# Antibody variants against a Pseudovibrio PilZ domain-containing protein

Target, a PilZ domain-containing protein from Pseudovibrio: MSESDSATETSERRRVRRRRTLKEGRIVFASQSMVFDCVIRDLSDFGARLKMETTIDIPDEFTLYLVHLRQRVQTEVRWRTADTLGVEFVGEKETVSSLMKI

Starting antibody Fv, each chain numbered sequentially: VH: QVQLVESGGGVVRPGRSLRLSCAASGFTFSKHAMNWVRQAPGKGLEWVAYINARGTHKYYRDSVKGRFTISRDDSKNTLYLQMNSLRTEDTAVYYCARTGFLETPSGPYYRAIDVWGLGTTVTVSS VL: DIVMTQSPLSLSVTPGEPASISCRSSQSLVDAGGLSLVDWYLQKPGHSPQLLIYLVSNRASGVPDRFSGSGSGTEYTLKISRVEAEDVGVYYCMQMTLGSSTFGQGTKLEIK

Every structure and binding outcome described here is predicted by computation rather than measured.

## Design 1

Heavy-chain Gly107, in CDR-H3, grazes target Arg80 and Thr81. Does changing glycine 107 to valine sacrifice binding strength?

Result: Yes, predicted strength falls sharply, and no reliable binding position emerges. The loop may need glycine's small size or backbone freedom. The starting antibody remains the parent sequence, which changes only when a design improves on it.

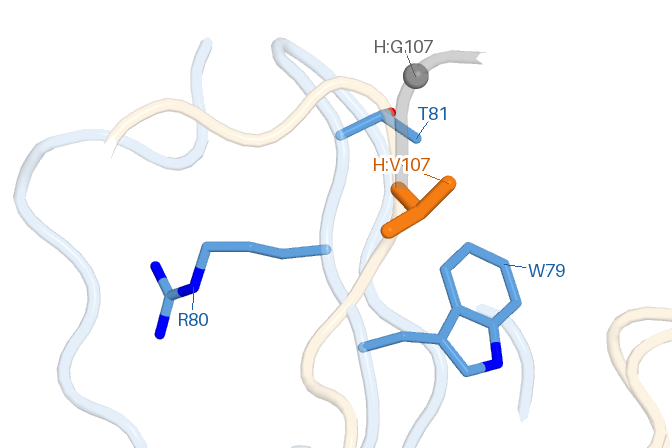
Heavy-chain glycine 107 to valine, laid onto the parent's pose, with the old residue gray, the new orange, and target Trp79, Arg80 and Thr81 blue. These views use one predicted model apiece and draw its polar contacts as dashes; a bond that most other predictions lack is treated as absent in the text.

## Design 2

Heavy-chain Tyr59, in CDR-H2, rests against target Val90, while heavy-chain Gly107 skims target Arg80 and Thr81. If we change tyrosine 59 to tryptophan and glycine 107 to alanine, does the binder hold on any differently?

Result: Yes, its predicted hold is far weaker, and its placement is uncertain. A need for glycine would fit again, although the bulkier tryptophan could also be responsible.

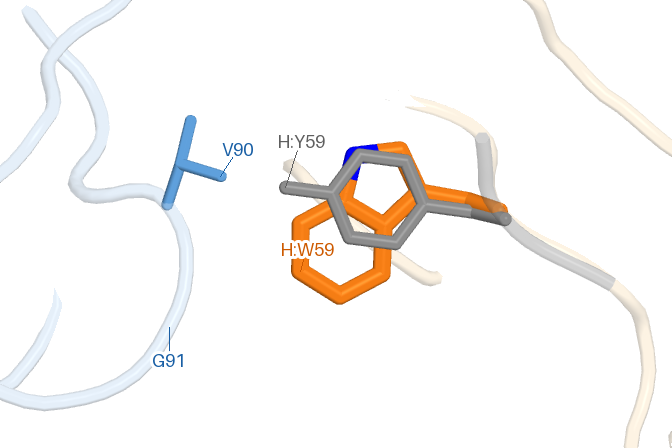
Heavy-chain tyrosine 59 to tryptophan, overlaid on the parent's pose near target Val90 and Gly91.

## Design 3

Heavy-chain His57, in CDR-H2, lies against target Gln74 and Val90. How does changing histidine 57 to tyrosine alter recognition of the target?

Result: Predicted recognition worsens greatly. There is no dependable complex to inspect, but the larger ring may not fit here.

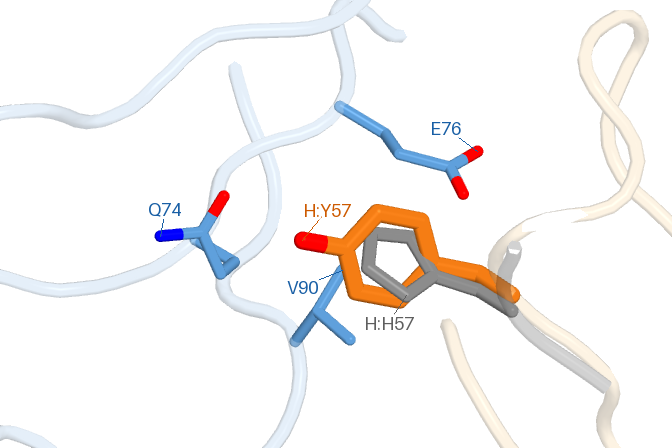
Heavy-chain histidine 57 to tyrosine, overlaid on the parent's pose near target Gln74, Glu76 and Val90.

## Design 4

Heavy-chain Pro108, in CDR-H3, sits against target Trp79 and Thr81. Does changing proline 108 to glutamate give tighter binding than the parent sequence?

Result: Yes, binding is predicted to be tighter, and this becomes the parent sequence. Glu108 only brushes target Trp79, Arg80 and Thr81, while light-chain Met96 gains packing against target Arg78. Removing proline's rigid ring may let the loop settle more comfortably.

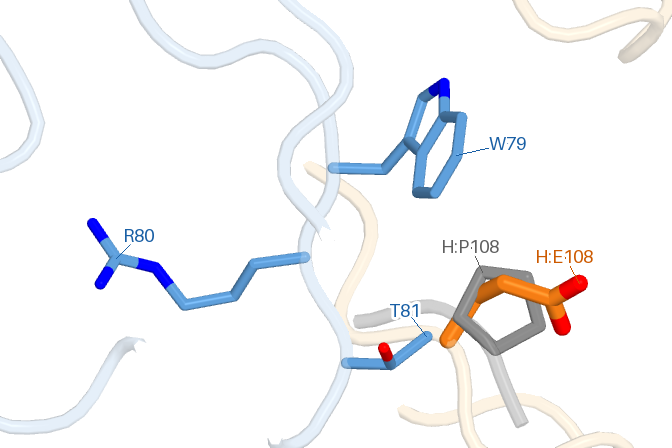
Heavy-chain proline 108 to glutamate near target Trp79, Arg80 and Thr81, with the old binder laid onto the new pose.

## Design 5

Heavy-chain Tyr50 (CDR-H2) and Tyr110 (CDR-H3) touch and hydrogen-bond to target Glu76 and Arg78, respectively. How would changing tyrosine 50 to phenylalanine and tyrosine 110 to isoleucine affect the interaction?

Result: It is predicted to stay about the same, so the parent sequence stands. Both hydrogen bonds vanish, as does the salt bridge from heavy-chain Arg111 to target Glu76. New heavy-chain contacts may compensate: Ile110 meets target Trp79, Asn52 bonds to target Glu76, and Phe101 rests against target Asp60 and Val77.

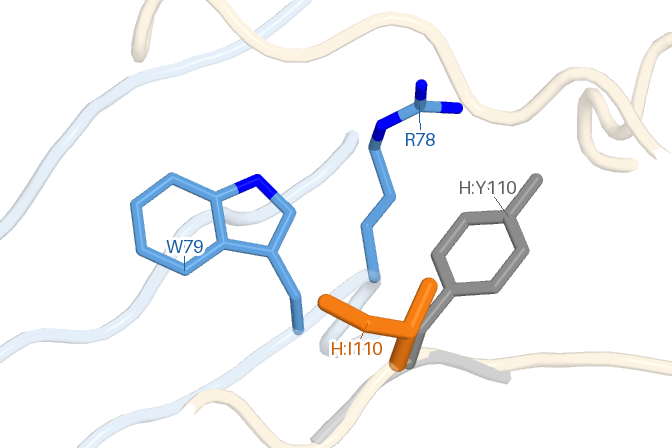
Heavy-chain tyrosine 110 to isoleucine beside target Arg78 and Trp79.

## Design 6

Heavy-chain Ala53 (CDR-H2) bonds through its backbone to target Glu61, heavy-chain Phe101 (CDR-H3) grazes target Asp60, and light-chain Ala32 (CDR-L1) nestles against target Gly47 and Ala48. Does changing alanine 53 to lysine, phenylalanine 101 to glutamate and alanine 32 to serine sacrifice strength?

Result: Yes, much of the predicted strength is lost. With no trustworthy complex, the contacts cannot show which replacement is responsible.

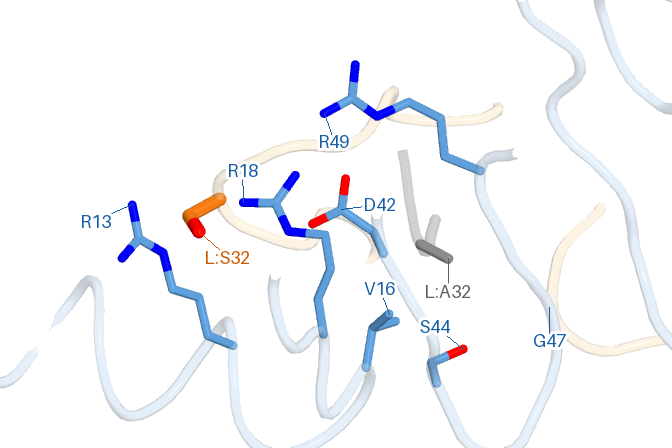
Light-chain alanine 32 to serine, overlaid on the parent's pose near target Asp42, Ser44, Gly47 and Arg49.

## Design 7

In light-chain CDR-L1, Val30 has no lasting target contact, and Ala32 touches target Gly47 and Ala48. If we change valine 30 to methionine and alanine 32 to glutamate, does the binder hold on differently?

Result: Yes, it is expected to lose much of its hold, and it cannot be placed with confidence. Glutamate may be too large for alanine's niche, though methionine could also disturb the loop.

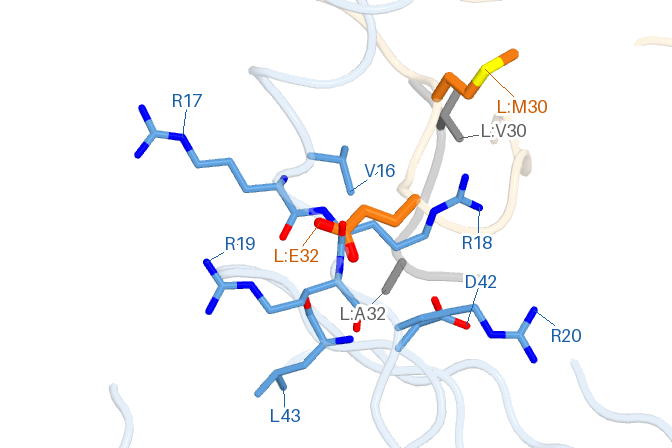
Light-chain alanine 32 to glutamate and valine 30 to methionine, overlaid on the parent's pose near target Val16 through Arg20, Asp42 and Leu43.

## Design 8

Heavy-chain Lys58 (CDR-H2) and light-chain Val38 (CDR-L1) make no consistent target contact, while light-chain Thr97 (CDR-L3) brushes target Glu88. How does changing lysine 58 to threonine, valine 38 to leucine and threonine 97 to arginine alter recognition?

Result: Predicted recognition improves, and all three replacements enter the parent sequence. Only Arg97 gains a contact, lying against target Phe46, while light-chain Ala32 and Met96 lose some packing. Arginine pairs well with aromatic rings, but its contribution is not separated from the other two.

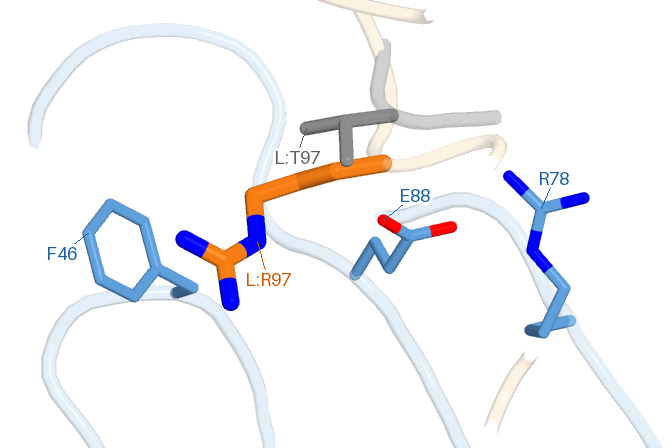
Light-chain threonine 97 to arginine with target Phe46, Arg78 and Glu88.

## Design 9

Heavy-chain Arg54 (CDR-H2) forms a salt bridge with target Glu61, heavy-chain Glu108 touches target Thr81, and light-chain Ala32 touches target Ala48. Does changing arginine 54 to lysine, glutamate 108 to isoleucine and alanine 32 to serine tighten binding?

Result: No; computed binding is far weaker. Lys54 keeps the salt bridge but loses a backbone hydrogen bond, and Ile108 and Ser32 make only glancing contacts. The binder shifts, and heavy-chain Tyr50 and His57 lose contacts with target Glu76, which may contribute to the decline.

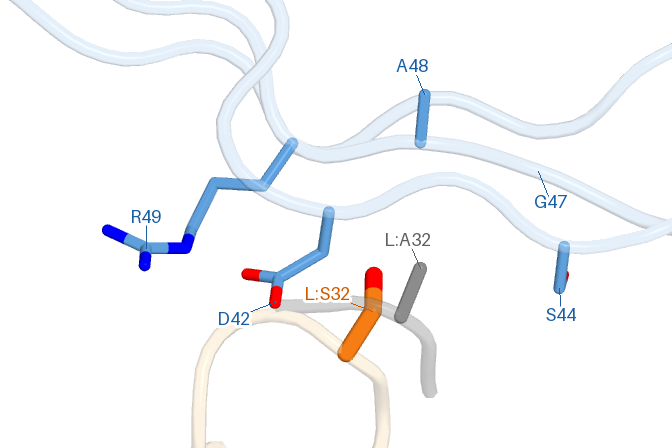
Light-chain alanine 32 to serine near target Asp42, Ala48 and Arg49.

## Design 10

Light-chain Gly33, in CDR-L1, skims target Arg49 and Trp79. How would changing glycine 33 to arginine affect the interaction?

Result: It would weaken it greatly in the prediction, leaving no clear binding position. A long, positive side chain may crowd this spot and repel target Arg49.

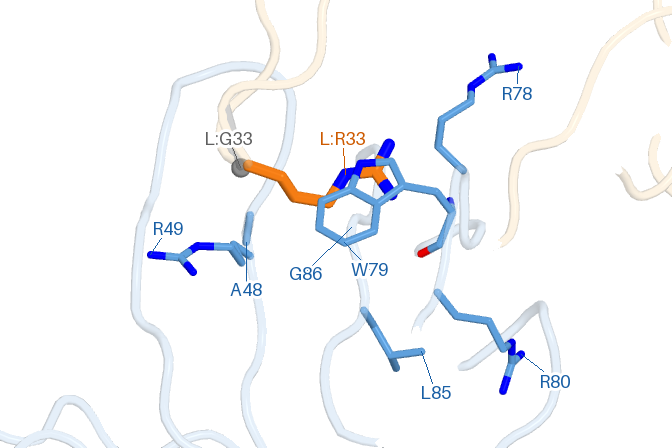
Light-chain glycine 33 to arginine, overlaid on the parent's pose near target Arg49, Arg78 and Trp79.

## Design 11

Heavy-chain Tyr50 lies against target Glu76 and hydrogen-bonds to it. Does changing tyrosine 50 to asparagine sacrifice strength?

Result: Yes, predicted strength drops. Asn50 makes no lasting contact, and heavy-chain His57 and Arg111 also lose their links to target Glu76. Since phenylalanine is tolerated in design 5, the ring may matter more than the hydroxyl, perhaps by supporting its neighbours.

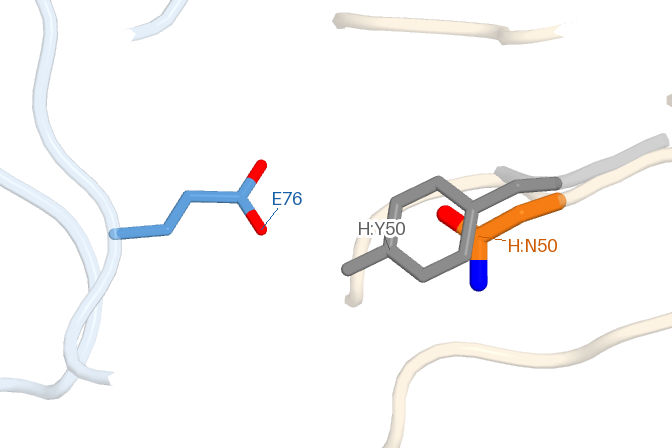
Heavy-chain tyrosine 50 to asparagine beside target Glu76.

## Design 12

Heavy-chain Phe101 rests against target Asp60, and heavy-chain Glu108 against target Thr81. If we change phenylalanine 101 to glutamate and glutamate 108 to isoleucine, does the binder hold on differently?

Result: Yes, it is predicted to hold on better, and both replacements join the parent sequence. Heavy-chain Ile108 and Tyr110 now press against target Trp79. This nonpolar packing may outweigh placing Glu101 near the like-charged target Asp60 and losing heavy-chain Arg111's salt bridge to target Glu76. Neither replacement is tested alone.

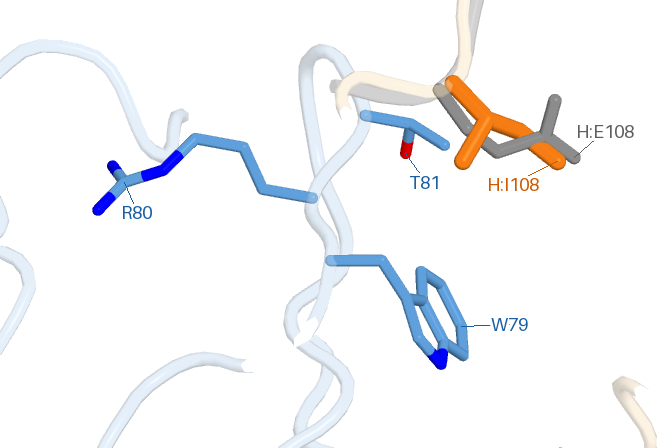
Heavy-chain glutamate 108 to isoleucine beside target Trp79, Arg80 and Thr81.

## Design 13

Heavy-chain Ile108 leans on target Trp79. How does changing isoleucine 108 to leucine alter recognition?

Result: Predicted recognition is essentially unchanged, and the parent sequence keeps isoleucine. Leu108 reaches target Trp79 and Thr81, while heavy-chain Tyr110 loses its contact with that tryptophan. The two similar side chains appear interchangeable here.

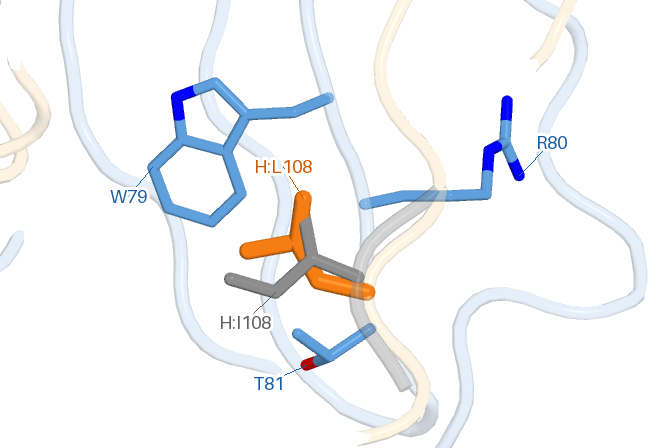
Heavy-chain isoleucine 108 to leucine beside target Trp79, Arg80 and Thr81.

## Design 14

Heavy-chain Tyr110 lies against target Arg78 and Trp79, hydrogen-bonding to the former, and light-chain Ala32 touches target Asp42 and Ala48. Does changing tyrosine 110 to leucine and alanine 32 to glycine tighten binding?

Result: No; modelled binding is much weaker. Gly32 only grazes the target, and the backbone bonds to target Arg80 and Arg78 slip from heavy-chain Tyr109 and Arg111 to Ile108 and Leu110. Either this slip or the missing alanine methyl could matter. Design 5 suggests that losing the tyrosine is not always costly.

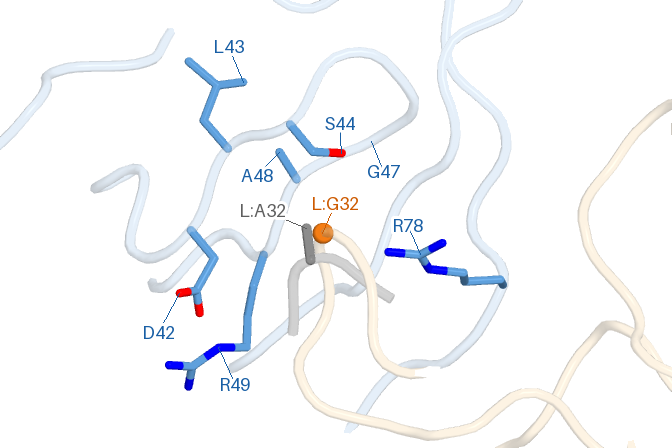
Light-chain alanine 32 to glycine near target Asp42, Ser44, Ala48 and Arg49.

## Design 15

The backbone of heavy-chain Ala53 bonds to target Glu61. Heavy-chain Ile108 and Tyr110 touch target Trp79, and the tyrosine also bonds to target Arg78. How would changing alanine 53 to lysine, isoleucine 108 to leucine and tyrosine 110 to glutamate affect the interaction?

Result: It is predicted to weaken greatly, despite new salt bridges from Lys53 to target Asp60 and from Glu110 to target Arg80. Glu110 also approaches the negative target Asp60, and the loop's backbone pairing shifts again. Leucine alone is tolerated, so the charged replacements are the likelier causes.

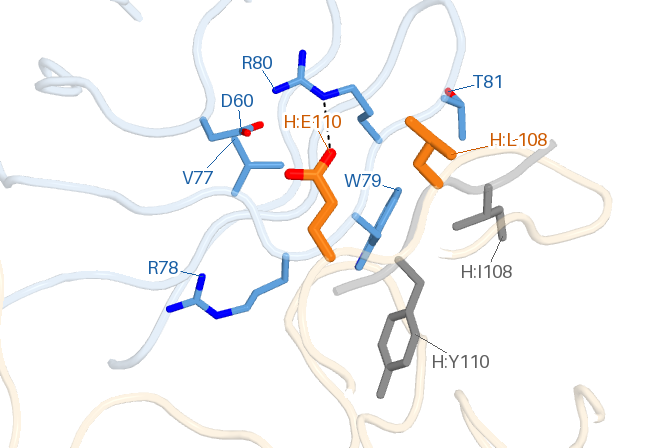
Heavy-chain tyrosine 110 to glutamate and isoleucine 108 to leucine with target Asp60, Arg78, Trp79 and Arg80.

## Design 16

Heavy-chain His57 contacts target Glu76 and Val90, heavy-chain Gly107 skims target Arg80 and Thr81, and light-chain Leu98 (CDR-L3) rests against target Glu76 and Glu88. Does changing histidine 57 to glutamine, glycine 107 to proline and leucine 98 to isoleucine sacrifice strength?

Result: Yes, predicted strength falls steeply. The binder sits differently, with Gln57 bonding to target Gly91's backbone, Pro107 brushing target Arg49 and Ile98 touching target Asp45. Losing glycine's flexibility is a plausible cause, though any of the three may contribute.

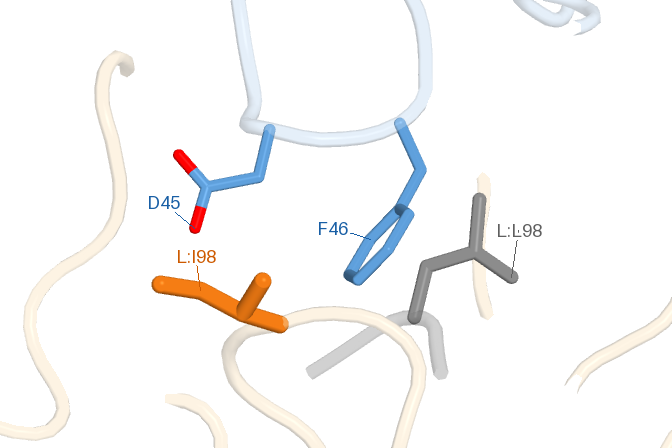
Light-chain leucine 98 to isoleucine near target Asp45 and Phe46, with the old binder laid onto the new pose.

## Design 17

In light-chain CDR-L1, Asp31 hydrogen-bonds to target Trp79 and Leu35 lies against it. If we change aspartate 31 to methionine and leucine 35 to phenylalanine, does the binder hold on differently?

Result: Yes, its predicted hold is far weaker. Both new side chains touch target Trp79, but the hydrogen bond is gone, and heavy-chain Tyr110 loses its packing against target Arg78 and Trp79. Extra nonpolar bulk seems a poor substitute for those contacts.

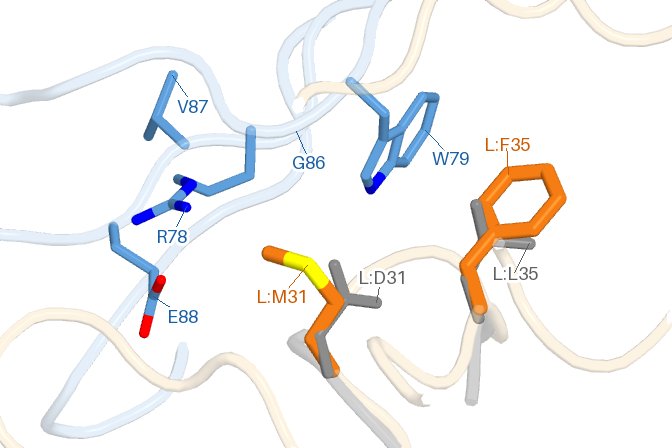
Light-chain aspartate 31 to methionine and leucine 35 to phenylalanine near target Arg78, Trp79 and Gly86.

## What the predictions favor

Design 12 is the best overall and is predicted to bind far better than the start. It carries heavy-chain Thr58, Glu101 and Ile108, and light-chain Leu38 and Arg97.

Its sequence: VH: QVQLVESGGGVVRPGRSLRLSCAASGFTFSKHAMNWVRQAPGKGLEWVAYINARGTHTYYRDSVKGRFTISRDDSKNTLYLQMNSLRTEDTAVYYCARTGELETPSGIYYRAIDVWGLGTTVTVSS VL: DIVMTQSPLSLSVTPGEPASISCRSSQSLVDAGGLSLLDWYLQKPGHSPQLLIYLVSNRASGVPDRFSGSGSGTEYTLKISRVEAEDVGVYYCMQMRLGSSTFGQGTKLEIK

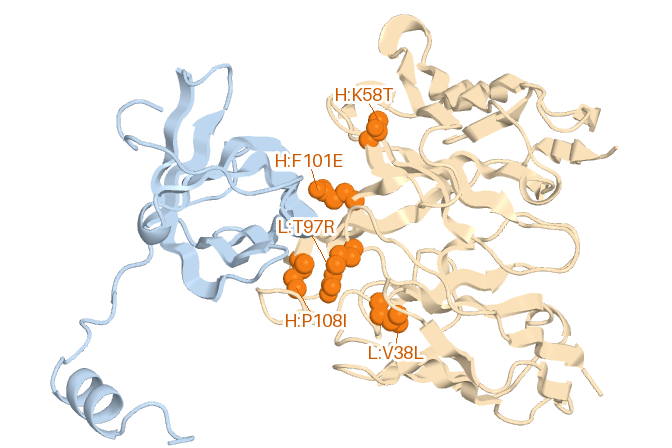
The whole final complex, with the target pale blue, the binder pale orange and side chains that differ from the start as orange spheres.

The predictions favor a binder that grips the target strand from Glu76 to Arg80, with heavy-chain Tyr109 and Arg111 pairing backbone to backbone with it. Target Trp79 suits a mixed surround: isoleucine or leucine at heavy-chain 108, packing from heavy-chain Tyr110 and light-chain Leu35, and a hydrogen bond from light-chain Asp31.

Around this core, the favored design meets target Glu61 with polar heavy-chain Asn52 and positive Arg54, and target Glu76 with heavy-chain His57 and an aromatic residue at heavy-chain 50. Light-chain Leu98 covers target Glu76 and Glu88, and light-chain Arg97 reaches target Phe46.

The predictions argue against enlarging heavy-chain Gly107 or His57, placing arginine at light-chain 33, or gaining salt bridges at the expense of backbone pairing. Alanine also looks safest at light-chain 32, although its alternatives appear only alongside other replacements.